Nanobody substitutions against a DUF2141 domain

The surface this nanobody covers is mostly loop, with polar side chains and exposed backbone beside aromatic rings. It belongs to a DUF2141 domain-containing protein from Flavobacteriales.

Target sequence: MLLIAPLFGSAQQTTFKLIGVQDYDGVIRVAVYSDEEGYKKEKTNMLYTFEKKELVFGFMKITLNLKPGKYAIAFLDDTNQDARMNYNLFGVPQEGYGFSRIVDYGFSKPDFKETLIEVKEGSNTFDIHFNYF

Starting nanobody: QVQLQESGGGLVQAGDSLRLSCTTSGSTSNINDTGWFRQAPGEEREFGASINRNGGTRYADSVKGRFTISRDNAKNTVYLQMNSLKAEDTAVYYCAAYTYRRGRYYDEALYWGQGTQVTVSS

All structures and binding effects here are computed, not measured. Numbering is sequential along each chain, with no antibody scheme. Each round makes a substitution in the binder and compares it with the reference, the best design so far.

Is Y100S in CDR3 worth making? Probably, since a gain in binding is predicted. The tyrosine lies against target G20, V21, Q22 and G58 and hydrogen-bonds to the backbone of V21 and G58, whereas serine touches only Q22. Elsewhere, binder R53 gains a salt bridge to target D23, and binder R58 a hydrogen bond to the target's K53 backbone. Removing the ring may let neighbouring loops settle better. This variant becomes the reference.

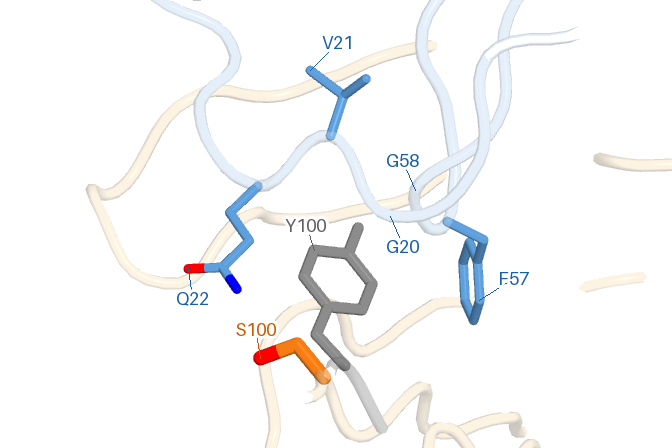
Y100S near target G20, V21, Q22 and G58, with the old side chain gray, the new one orange and target residues blue. Each close-up shows one of several predicted models, with close polar atoms joined by dashes; a bond that most other predictions lack is treated as absent in the text.

What is the verdict on Y98F, also in CDR3? Unfavourable, with weaker binding predicted. Phenylalanine keeps the contacts with target F57 and G58 and adds G20 and F59, but binder D33 loses its contacts with target Y24 and the F57 backbone. The hydroxyl may help position the ring.

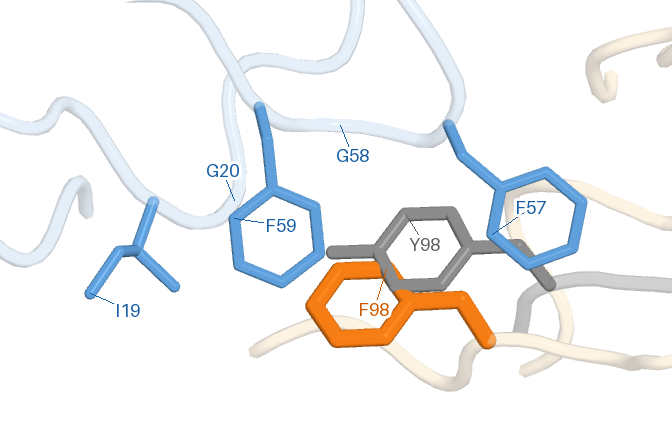
Y98F beside target G20, F57, G58 and F59.

Does N32Q in CDR1 improve recognition of the target? No, predicted recognition worsens. The longer amide retains asparagine's hydrogen bond to the target's Q22 backbone and also reaches V21 and Y24. However, binder R102 loses its bonds to target Q22 and F133, so the extra reach may disturb CDR3.

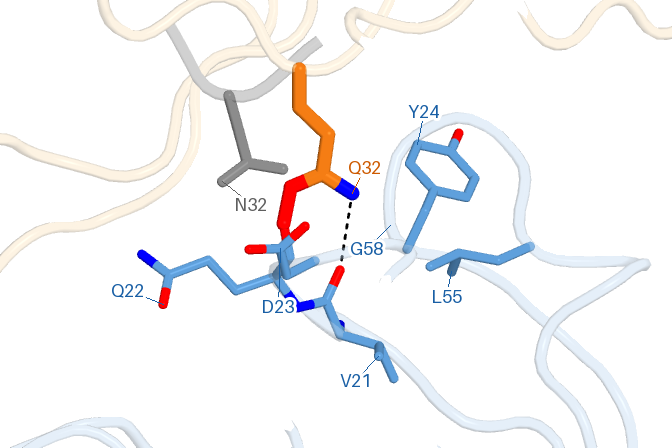
N32Q among target V21, Q22, D23 and Y24.

Does binding get worse or better with N52W in CDR2? Worse, the prediction says. Asparagine hydrogen-bonds to the target's Q22 backbone and rests against Y24. Tryptophan still meets Y24 but bonds to the L55 backbone instead, and the salt bridge from binder R53 to target D23 disappears. The large ring probably fits this polar spot poorly.

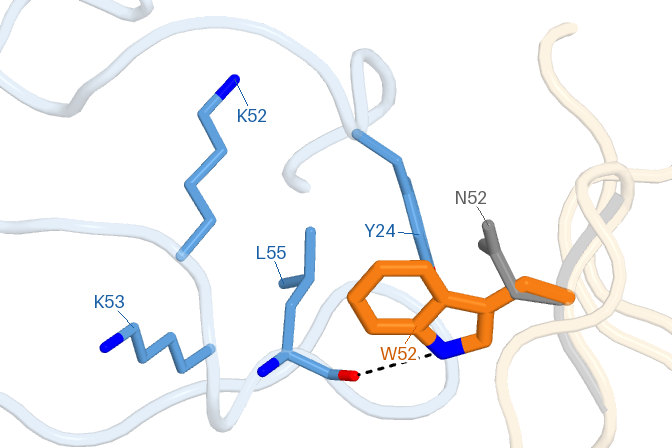
N52W near target Y24 and L55, with the old binder laid onto the new pose.

Does E108I in CDR3 tighten or loosen the modelled complex? It loosens it. Glutamate only grazes target I19 and G20, while isoleucine makes a hydrophobic contact with I19. The backbone of binder R101 loses its hydrogen bond to target Q22, though the contacts do not show why.

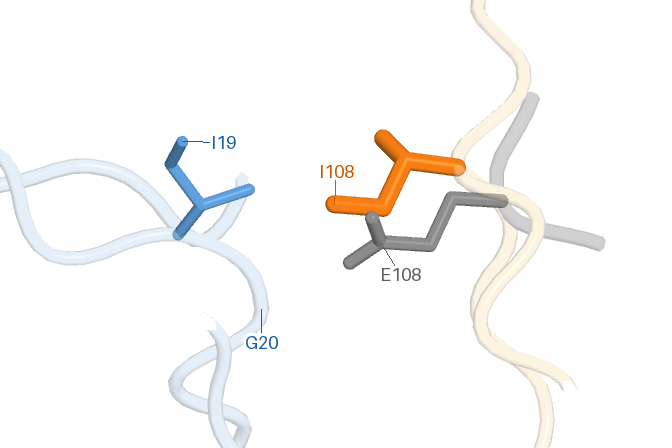
E108I beside target I19 and G20.

Would R58K in CDR2 pay off? Probably not, as binding is predicted to fall sharply. Arginine lies against target Y24, K53 and V56 and hydrogen-bonds to the backbone of K52, K53 and L55. Lysine keeps the K53 bond and V56 contact and adds a salt bridge to target E54. Charge alone seems unable to replace arginine's broad guanidinium group, which can bond in several directions.

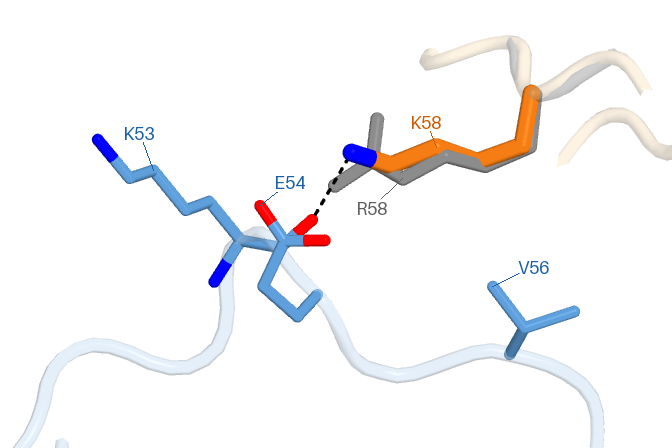
R58K near target K53, E54 and V56, with the old binder laid onto the new pose.

How is S50A in CDR2 judged? Favourably, with improved binding predicted. Alanine gives up serine's hydrogen bond to target Y24 and keeps the contact with F57. A methyl group may suit that ring better, especially as binder D33 already offers Y24 a polar partner. The reference now carries Y100S+S50A.

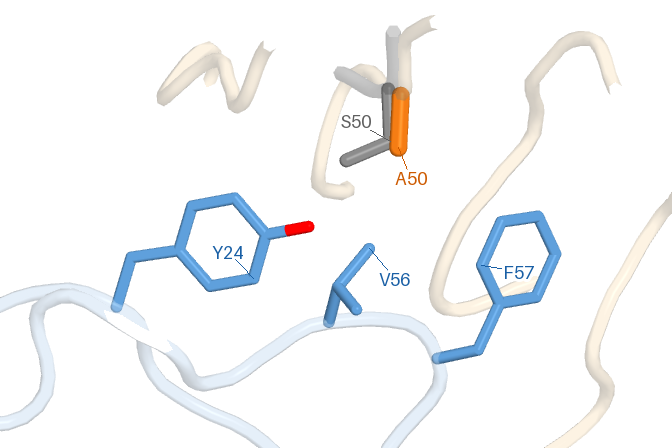
S50A beside target Y24, V56 and F57.

Is the target recognized better with Y98I? No, far worse in the model. Tyrosine rests against target F57 and G58, whereas isoleucine finds no lasting contact. The binder shifts, and its R101 and R102 lose their links to target Q22 and D104. A flat ring appears to matter here, which fits the smaller loss with phenylalanine.

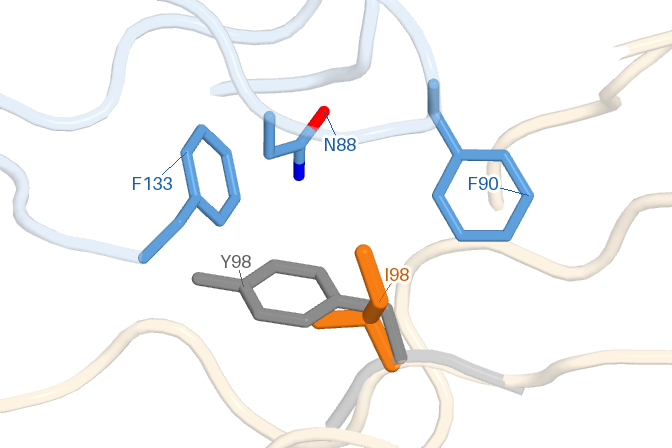
Y98I with target N88, F90 and F133, the old binder laid onto the new pose.

Which way does binding move with R58G? It is expected to get much worse. Glycine has no side chain to make arginine's backbone bonds and only brushes target V56. The binder shifts, and its N32 and N52 both lose their bonds to the target's Q22 backbone, suggesting that arginine holds a wider area in register.

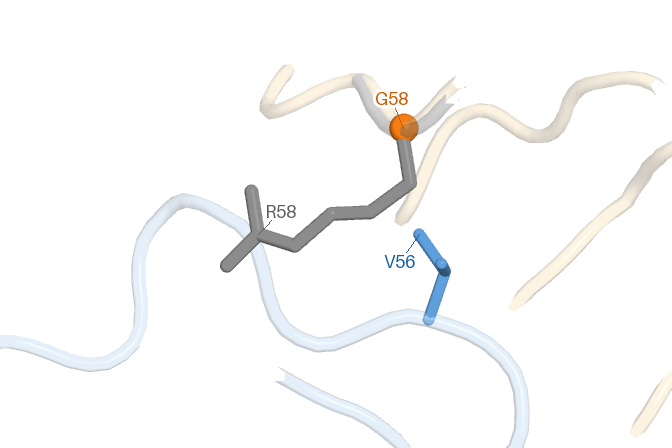
R58G near target V56, with the old binder laid onto the new pose.

In the model, is the complex tighter or looser with N32Y? Looser. Tyrosine still touches target Q22 but lacks asparagine's hydrogen bond to its backbone. A new bond from binder S100 to target Q22 apparently does not compensate.

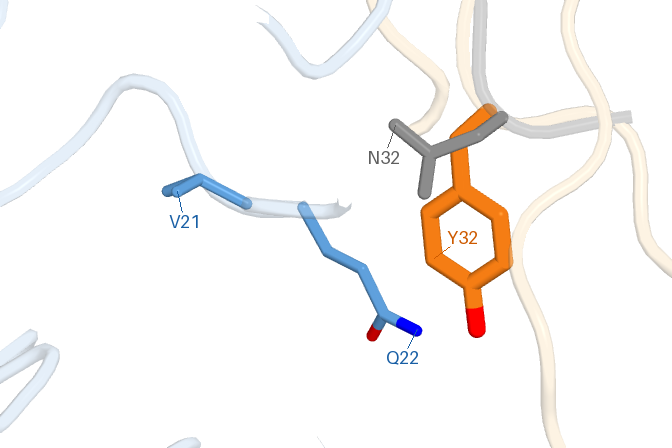
N32Y beside target V21 and Q22.

Is S100R worthwhile? Not for binding, where little change is expected. Both side chains touch target Q22. Binder E108 gains a bond to the target's G20 backbone, while binder R101 loses its salt bridge to target D104 and R102 its bond to target Q22. The position seems to tolerate a long, flexible side chain, but the reference keeps serine.

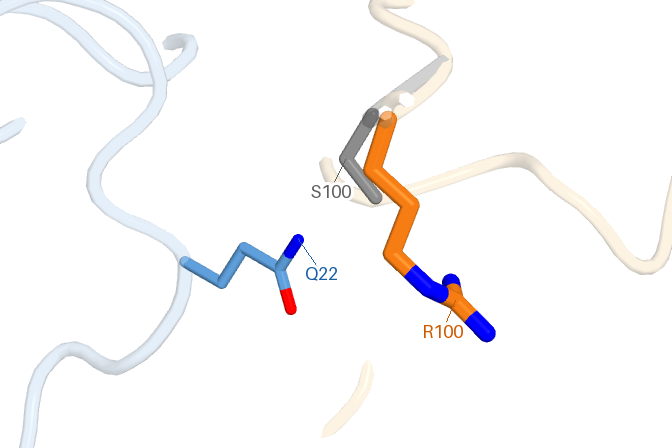
S100R beside target Q22.

What is the verdict on D33M in CDR1? Very unfavourable for predicted binding. Aspartate touches target Y24 and F57, hydrogen-bonding to Y24 and the F57 backbone. With methionine, no reliable arrangement of the complex emerges, plausibly because a largely nonpolar side chain cannot take over those bonds.

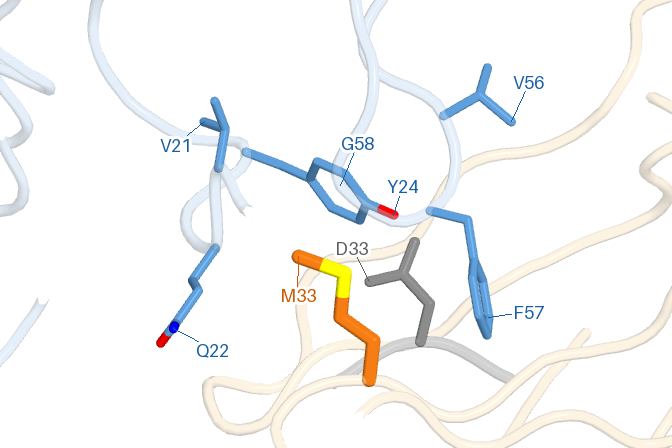
D33M near target Y24, V56, F57 and G58.

Does R58I improve recognition? No, predicted recognition drops steeply, and the binder cannot be placed with confidence. Isoleucine could in principle suit target V56, but its side chain offers no hydrogen bonds to the backbone of K52, K53 and L55.

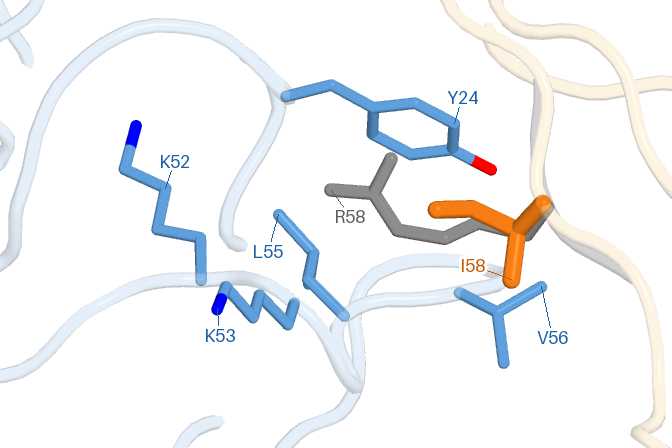
R58I near target K52, K53, L55 and V56, with the variant laid onto the earlier design's pose.

Is binding worse or better with R58L? Much worse, by prediction, again without a dependable binding position. Leucine branches differently from isoleucine but likewise lacks arginine's reach and hydrogen-bond donors, so hydrophobic bulk seems insufficient here.

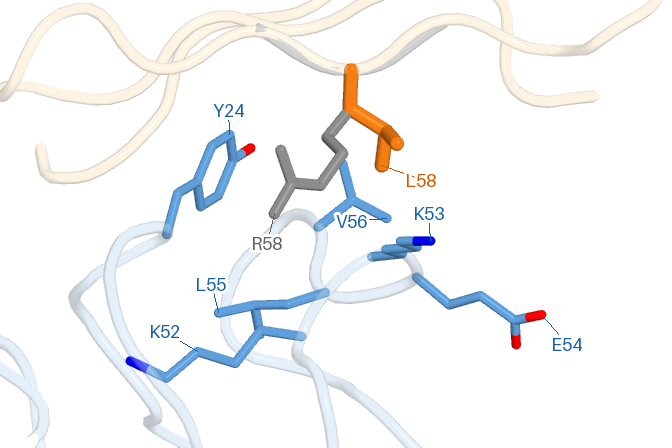
R58L near target Y24, K53, L55 and V56, with the variant laid onto the earlier design's pose.

Does D33I tighten or loosen the computed complex? It loosens it greatly, leaving the binder's placement uncertain. As with methionine, the likely cost is the loss of aspartate's hydrogen bonds to target Y24 and the F57 backbone.

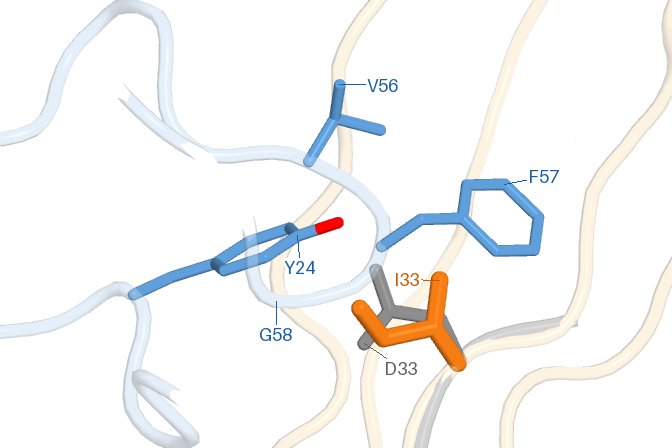
D33I near target Y24 and F57, with the variant laid onto the earlier design's pose.

Is R58E worth making? Probably not, since a large fall in binding is predicted. Of arginine's contacts, glutamate keeps only target V56, and the binder shifts. A carboxylate cannot donate hydrogen bonds to backbone carbonyls, so the lysine-bearing target loop apparently does not reward an opposite charge here.

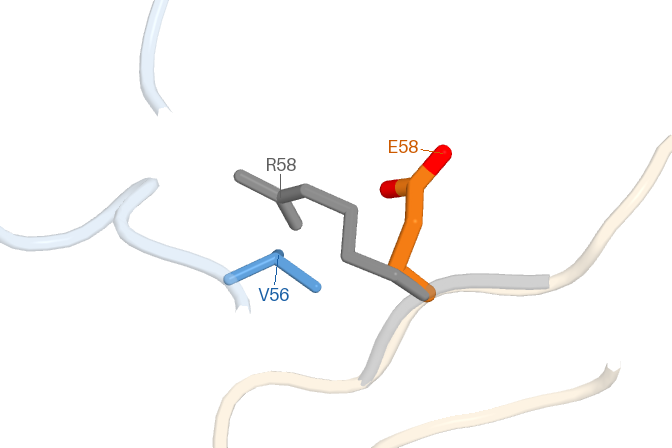
R58E near target V56, with the old binder laid onto the new pose.

How does T57F in the binder's CDR2 fare? Very poorly, with much weaker binding predicted. Threonine only skims target Y24, and phenylalanine has no stable partner on the target. Binder R101 and R102 lose their links to target D104 and Q22 respectively. The contacts leave so large an effect unexplained.

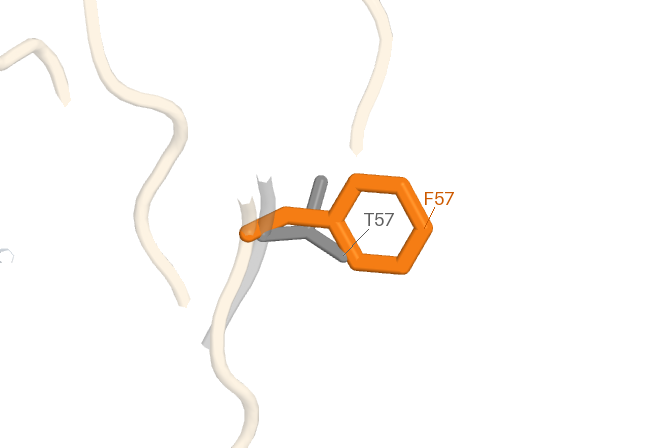
T57F with no target residue close enough to draw, the old binder laid onto the new pose.

Does N32K give better recognition? No, modelled recognition is far worse, and no trustworthy complex emerges. Lysine replaces the short amide that bonds to the target's Q22 backbone with a long, charged chain. Given the losses with glutamine and tyrosine, this spot seems to favour asparagine's compact fit.

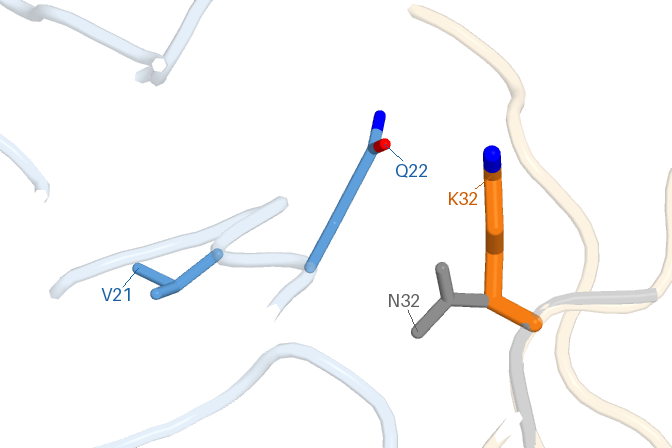
N32K near target V21 and Q22, with the variant laid onto the earlier design's pose.

The best design overall carries Y100S+S50A. Its predicted binding is far better than that of the starting nanobody, and its interface is modelled with confidence.

Final nanobody: QVQLQESGGGLVQAGDSLRLSCTTSGSTSNINDTGWFRQAPGEEREFGAAINRNGGTRYADSVKGRFTISRDNAKNTVYLQMNSLKAEDTAVYYCAAYTSRRGRYYDEALYWGQGTQVTVSS

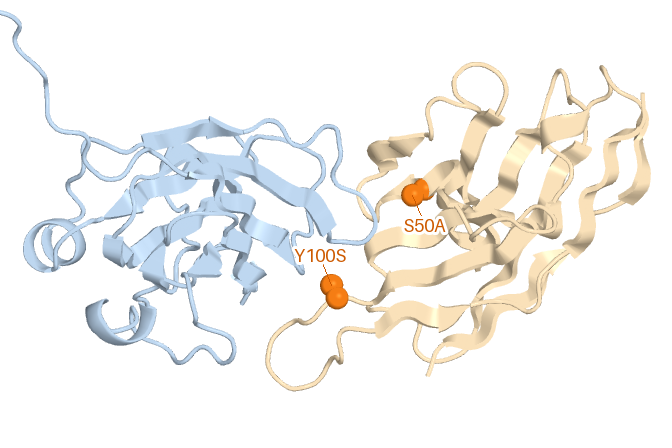
The final complex, with the target pale blue, the binder pale orange and the Y100S and S50A side chains as orange spheres.

Against this target, the predictions favour precise hydrogen bonding around an aromatic centre. Binder R58 supplies bonds to the target's K52, K53 and L55 backbone, and D33 links target Y24 to the F57 backbone. The short amides of binder N32 and N52 hold the target's Q22 backbone. Target F57 is surrounded by binder F37, A50, A96, Y98 and L110, with alanine preferred to serine at 50 and tyrosine the best of those tried at 98. At binder position 100, serine beats tyrosine, and arginine does about as well as serine.

The predictions argue against replacing binder R58, even with lysine, and against nonpolar side chains at 33, larger ones at 32 and 52, phenylalanine at 57 and isoleucine at 108. Extra contacts at a substituted position are a poor guide unless the surrounding hydrogen bonds survive.